Designing a minibinder against an arsenate reductase family protein

The target was an arsenate reductase family protein from Bacillota, possibly a single domain of it. Its binding site was a largely polar surface of loops and adjoining helices.

Target sequence: MKTLFICYPKCSTCQKAKKHLIEAAVEFEEQHIVNSTPTSEQLKKYHEMSGLPLKRLFNTSGNSYKALNLKDKFDSLSDQEAYDLLASDGMLIKRPILVLENQVFFGYNKDQWPQ

Starting binder, 75 residues: GEEEEIEEMLKEFESNLDGDTEADKIAKKYYEKAKKEGSKKKMKEIYDIYELYSQNNDEISLEKFEKLLKKVINQ

This is the structural model for those sequences.
């Protein structure tokens, strides 16, 4: 299974993360998080593989997140509602996403990513 | 708890700040000042502003990014 790097090319974190993968000689496929947003089913799988709290899947600093007023109502969302919401607008998703065979990362993690 | 999560996030942030970009250099400068003061509150605020900038480069300029960081240190 080939490594999948899901990113927003304009995001400087994504640009740093891509440079990391290239320097580590990791072969990967690139997916645009807005033009080819992961489905709800894929996000559920990625969430489970990441071991992260649900909120960590969200780009909580972005305008799309703020416009939804999720800060006050996040705890009222079911897991499935959250996946559907993330799939509806790729700008809501924390990026990059790195999909490995047995692990998924949301956000760039210099120390934990393949070296 | 919440404090442990913040500490883990700040460790990750410190590791990611390697000086590769102008934004990293600016963030590191103000973060080191906050750390020298021993202010975890200011360290967390700098992290939040960095995340705002680095995730959403088309929504906030580098100039405004530094202005926000400077405000944290001067409060």

The site included target residues from Tyr8 to Lys16, Arg56 to Asn63, Met91 to Arg95 and Gly107 to Gln112. The binder faced it mainly with helices 1 and 3 and the loop after helix 3. All structures and effects reported here were predicted by a structural model and remain unverified by experiment. Each variant was compared with the parent, the best design up to that point.

Variant 1 carried Asn16→Asp in helix 1. The asparagine had rested against target Tyr108 and hydrogen-bonded to the backbones of Tyr108 and Lys110, while its own backbone bonded to target Lys16. With aspartate installed, the binder was predicted to be inferior, and the change was dropped. No reliable pose emerged, but aspartate lacks the amide's hydrogen-bond donor, which the target backbone may have needed.

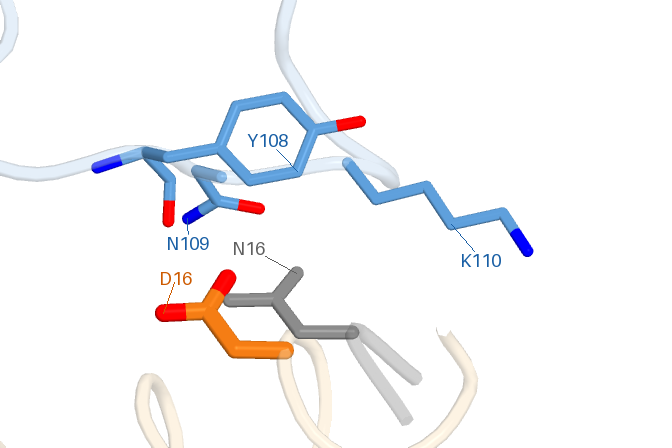
Asn16→Asp beside target Tyr108, Asn109 and Lys110, with the old side chain gray, the new one orange and target residues blue. Dashes in these pictures mark polar contacts in a single prediction; the text goes by what most predictions agree on, which may be fewer bonds.

Variant 2 combined Tyr50→Gln and Glu51→Tyr in helix 3. Tyr50 had grazed target Lys16, while Glu51 had formed a salt bridge with target Lys94 and bonded through its backbone to Ser61. Given these changes, the model expected greatly diminished binding, so the parent stayed. The complex could not be placed with confidence. Losing the charge pair was a plausible cause, though neither change was tested alone.

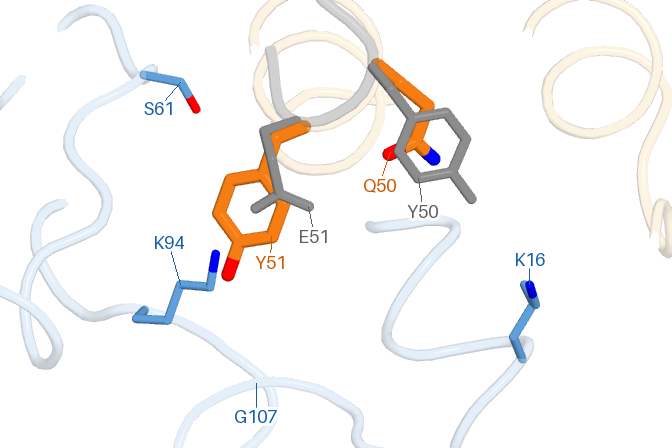
Glu51→Tyr and Tyr50→Gln laid onto the parent's pose, with target Lys16, Ser61, Lys94 and Gly107.

Variant 3 paired Asp24→Gly in helix 2 with Leu52→Tyr in helix 3. Asp24 had made a salt bridge with target Lys16, and Leu52 had leaned on target Ser61. Predicted affinity went down, and neither change was kept. The pose was uncertain. Glycine removed a charge and may have loosened the helix, while tyrosine may have been too bulky.

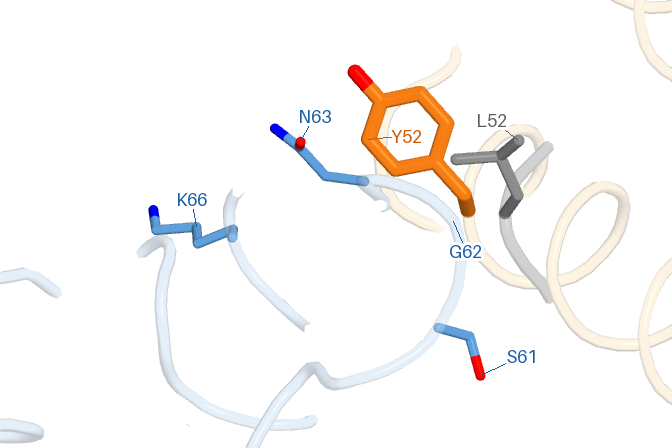
Leu52→Tyr with target Ser61, Gly62, Asn63 and Lys66.

Variant 4 examined Glu32→Lys, at a helix 2 position with no lasting target contact. Modelled binding was essentially unaffected, and the parent was retained. Lysine found no partner either, so the charge reversal probably lay too far from the interface to matter.

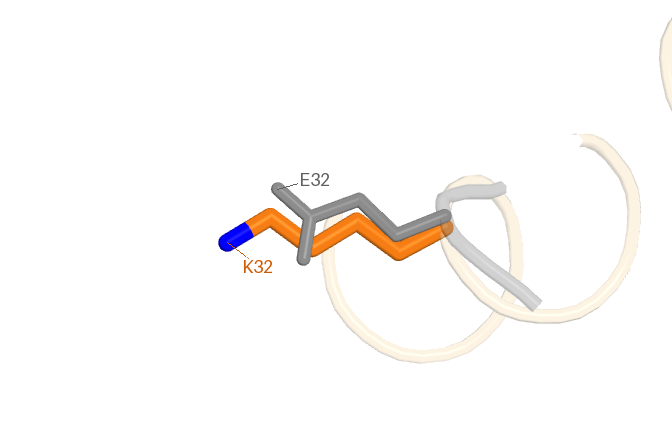
Glu32→Lys, with no target residue close enough to draw.

Variant 5 carried Tyr50→Gly and Ser54→Ile in helix 3. Tyr50 had only brushed target Lys16, but Ser54 had hydrogen-bonded to target Ser12 and Thr13 through its backbone and to Thr13 through its hydroxyl. With both installed, the binder was predicted to be far inferior and was set aside. No dependable pose was found. Isoleucine may have crowded a close polar contact, and glycine may have weakened the helix.

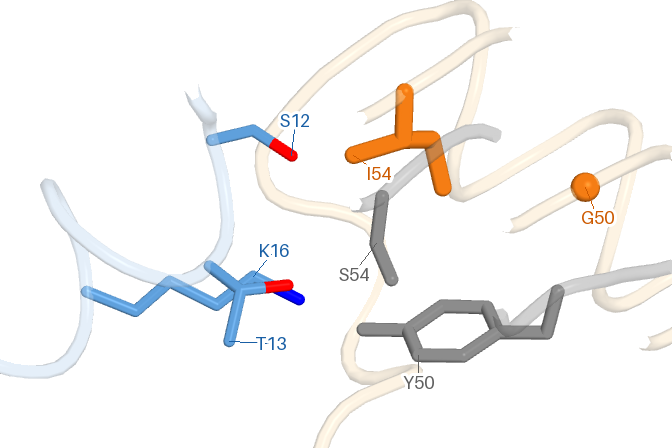
Ser54→Ile and Tyr50→Gly with target Ser12, Thr13 and Lys16.

Variant 6 combined Ile6→Leu in helix 1 with Asn57→Pro in the loop after helix 3. Ile6 had made no steady contact, whereas Asn57 had lain against target Cys11 and Ser12 and hydrogen-bonded to the latter. Given this pair, the model expected greatly improved binding, and the variant became the parent.

Leu6 stayed off the target, while Pro57 nestled against target Tyr8, Lys10 and Cys11. Binder Asp58 gained a salt bridge to target Lys10 and binder Glu59 settled on target Gly62, although Ser54 and Glu59 lost some hydrogen bonds. The proline ring may have stiffened the loop in a complementary shape, but a contribution from Leu6 could not be excluded.

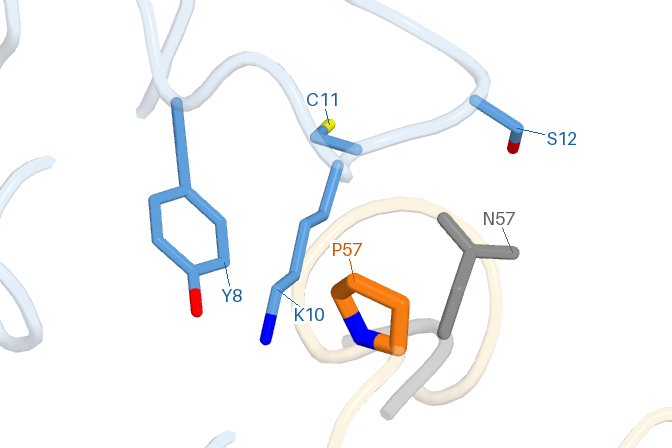
Asn57→Pro with target Tyr8, Lys10, Cys11 and Ser12.

Variant 7 carried Lys33→Glu in helix 2, where the lysine had no regular partner on the target. Predicted affinity stayed about the same, and the change was not adopted. Glutamate also made no steady contact, which probably explained the indifference to charge.

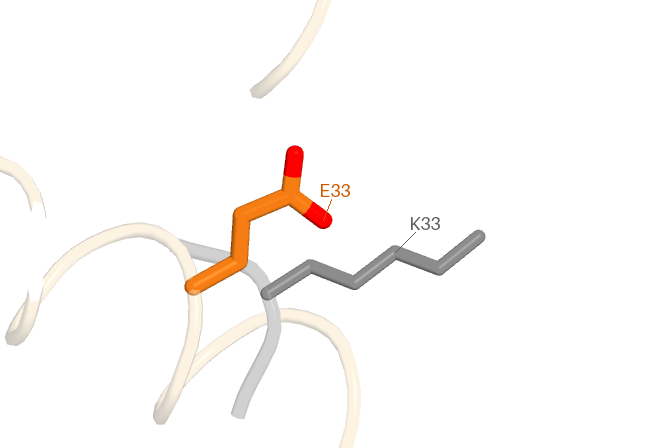
Lys33→Glu, with no target residue within drawing range.

Variant 8 examined Ile46→Leu in helix 3, where the isoleucine had not engaged the target. Computed binding was enhanced, and this became the parent. Leu46 made no steady contact itself. Elsewhere, binder Glu5 met target Arg56, Glu12 gained a salt bridge to target Lys94, and Ser15 rested on target Asn109. Ser15 lost its bond to target Asp111, and Asn16 lost some contact with target Tyr108 and Lys110. Altered packing within the binder may have repositioned helix 1.

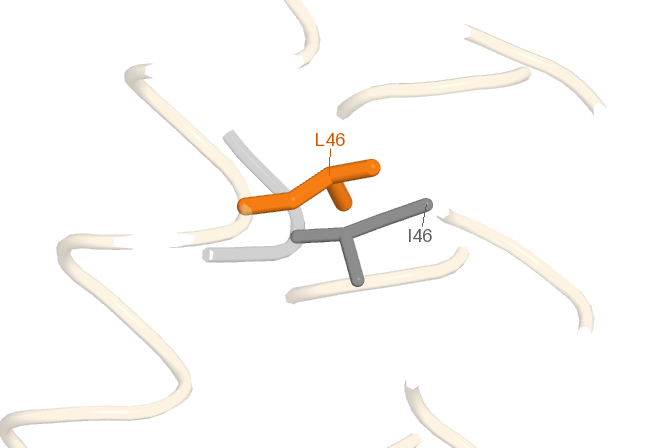
Ile46→Leu, with no target residue near enough to show.

Variant 9 paired Asp48→Gly in helix 3 with Glu59→Thr in the following loop. The Asp48 backbone had bonded to target Ser61, and Glu59 had lain along target Gly62 and Asn63, hydrogen-bonding to the latter. With these installed, the binder was predicted to be much inferior, and the parent stood. Gly48 and Thr59 only skimmed their partners, and the salt bridge from Asp58 to target Lys10 disappeared. New bonds to target Ser61 apparently could not offset threonine's shorter reach, a more flexible helix, or both.

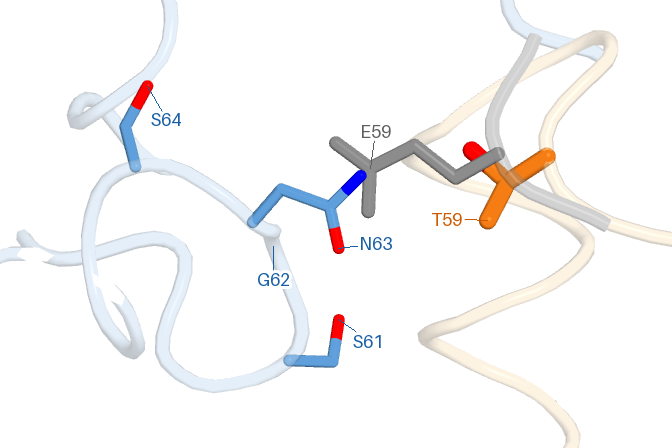
Glu59→Thr with target Ser61, Gly62, Asn63 and Ser64.

Variant 10 carried Glu5→Arg in helix 1 and Tyr50→Ile in helix 3. Glu5 had touched target Arg56, and in this parent Tyr50 hydrogen-bonded to target Lys16. Given both changes, the model expected sharply diminished binding, and they were discarded. Neither new residue held a contact, and binder Glu12 lost its bridge to target Lys94 despite new hydrogen bonds elsewhere. Repulsion between the arginines and loss of the tyrosine hydroxyl were both possible causes.

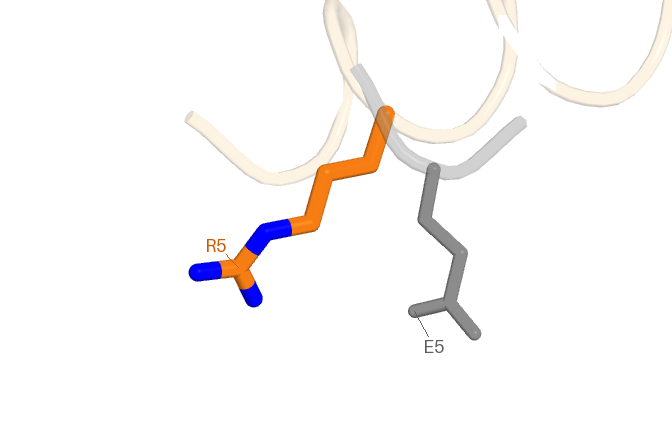
Glu5→Arg, with the parent laid onto the new pose and no target residue close enough to draw.

Variant 11 combined Ser15→Tyr in helix 1 with Asp24→Asn in helix 2. Ser15 had sat against target Asn109 and bonded to the Lys110 backbone, and Asp24 had paired with target Lys16. Predicted affinity fell steeply, leaving the parent in place. The model gave no trustworthy pose. Tyrosine may not have fitted against the target loop, and neutral asparagine could not preserve a salt bridge.

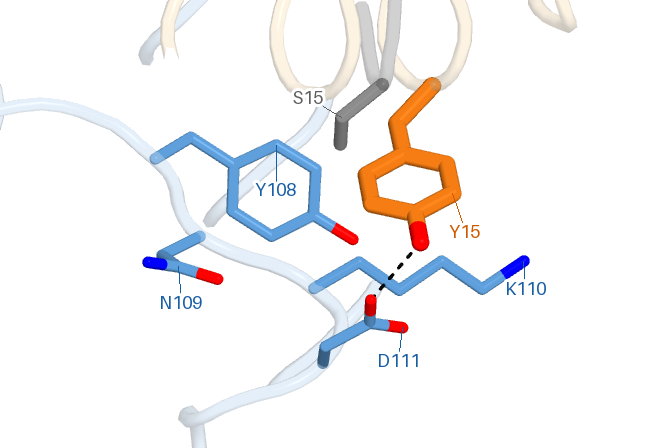
Ser15→Tyr with target Tyr108, Asn109, Lys110 and Asp111.

Variant 12 examined Pro57→Met, replacing the loop residue that lay against target Tyr8, Lys10 and Cys11. Modelled binding was greatly diminished, so proline stayed. Methionine rested on target Ser12 instead, and although helix 3 gained contacts, binder Glu5 and Glu12 lost theirs with target Arg56. This isolated change suggested that proline's compact, rigid ring mattered more than hydrophobicity alone.

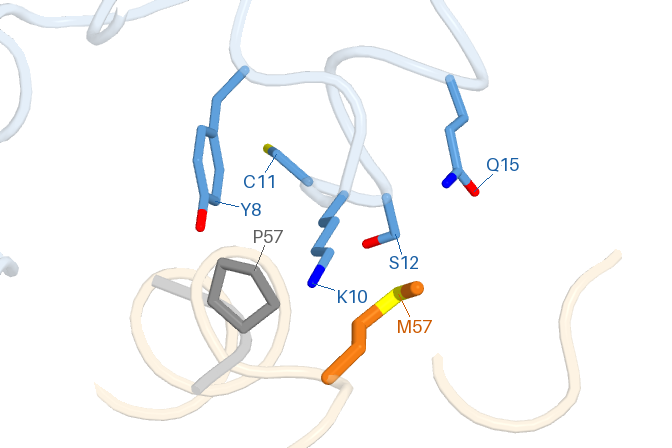
Pro57→Met with target Tyr8, Lys10, Cys11, Ser12 and Gln15.

Variant 13 paired Glu5→Leu in helix 1 with Glu59→His in the loop. Glu5 had contacted target Arg56, and Glu59 target Gly62 and Asn63. With the pair installed, the binder was predicted to be far inferior and was not kept. Leu5 lay against target Lys55 and Arg56, but His59 made no steady contact, and binder Asp18 lost its salt bridge to target Lys110. Releasing Asn63, or removing negative charge near a basic surface, may have outweighed the added packing.

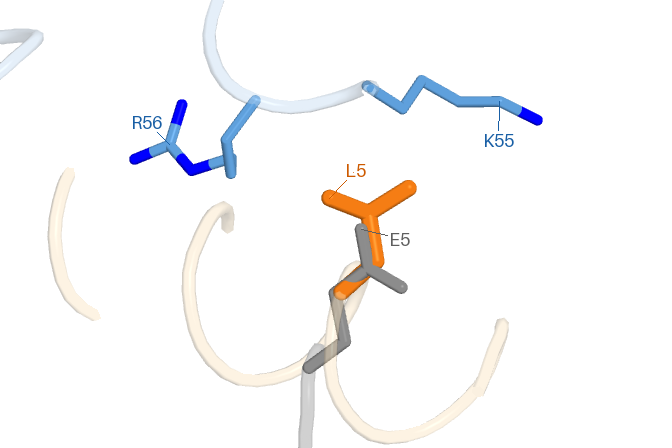
Glu5→Leu with target Lys55 and Arg56.

Variant 14 carried Ser15→Gln and Tyr50→Trp. The serine had contacted target Asn109 and Lys110, and the tyrosine had bonded to target Lys16. Given these larger residues, the model expected much weaker binding, and both were dropped. Gln15 bonded to target Asp111 instead, and Trp50 scarcely reached target Thr13. Binder Asp18 lost its bridge to target Lys110, and Tyr47 its bond to target Lys94. The added bulk may have shifted the binder, with new hydrogen bonds elsewhere failing to compensate.

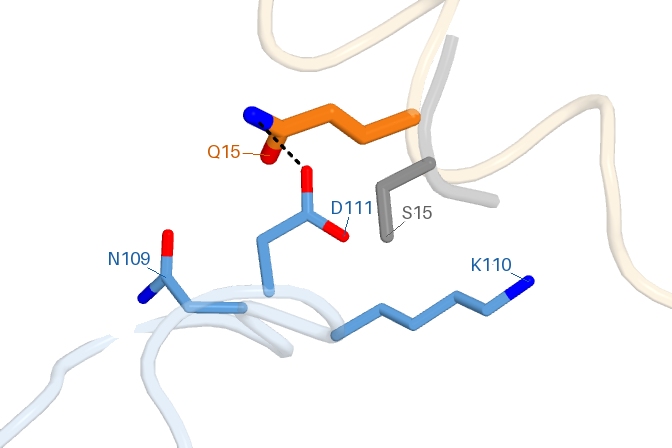
Ser15→Gln with target Asn109, Lys110 and Asp111.

Variant 15 combined Ser15→Thr and Ser54→Glu. Ser15 had met target Asn109 and Lys110, and Ser54 had hydrogen-bonded to target Ser12 and Thr13. Predicted affinity dropped sharply, and the parent remained. Glu54 kept those bonds and added a salt bridge to target Lys16, but Thr15 only grazed its partners, and binder Asn16, Asp18 and Asp48 lost polar contacts. Either larger side chain may have disturbed a close fit.

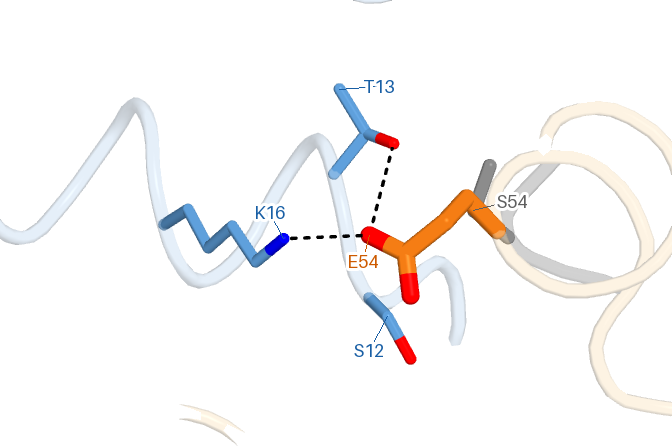
Ser54→Glu with target Ser12, Thr13 and Lys16.

Variant 16 examined Phe13→Leu in helix 1 and Glu63→Lys in helix 4, where neither residue had a steady target contact. Computed binding was enhanced, and both changes were carried forward. The new residues also stayed off the target, so the contacts did not explain the gain, and neither change could be credited alone.

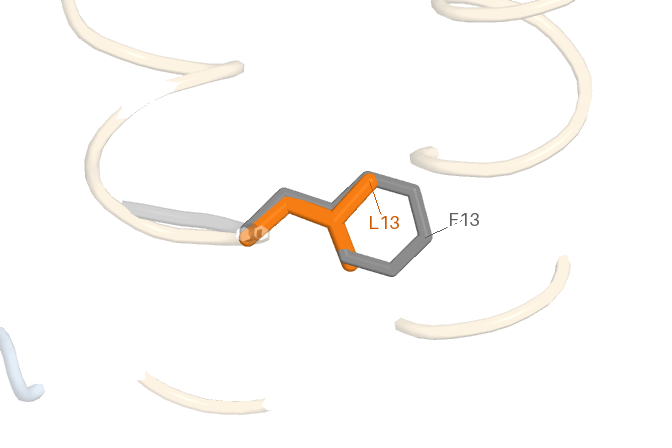
Phe13→Leu, with no target residue near enough to draw.

Variant 16 was the best design overall. It carried Ile6→Leu, Phe13→Leu, Ile46→Leu, Asn57→Pro and Glu63→Lys, had a confidently modelled interface, and was predicted to bind far better than the starting binder.

Final sequence: GEEEELEEMLKELESNLDGDTEADKIAKKYYEKAKKEGSKKKMKELYDIYELYSQNPDEISLKKFEKLLKKVINQ

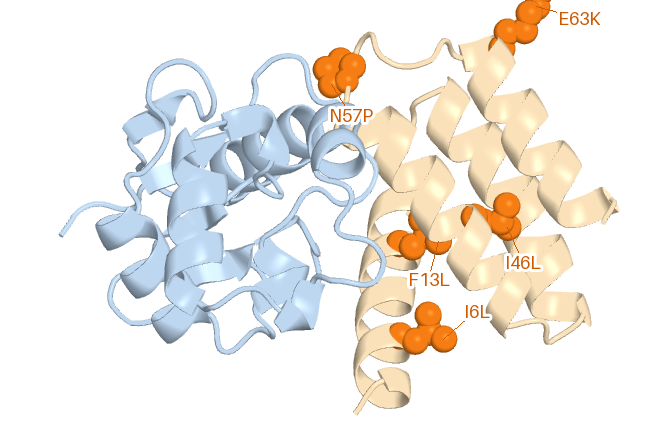
The final complex, with the target pale blue, the binder pale orange and side chains that differ from the start as orange spheres.

Overall, the predictions favored a binder that met this target's basic residues with acidic ones: binder Glu12 against target Arg56 and Lys94, Asp18 against Lys110, Asp24 against Lys16, Glu51 against Lys94 and Asp58 against Lys10. At the interface, single changes supported a rigid proline at binder position 57 and an amide at 16. Paired changes pointed less directly to small serines at 15 and 54, tyrosine at 50, leucine at 52 and glutamates at 5 and 59. Away from the interface, leucine was preferred at 46, while charge reversals at 32 and 33 made little difference. The predictions argued against removing interface acids, putting glycine into the contacting helices, or enlarging the close-fitting serines, even when a larger residue offered a new salt bridge.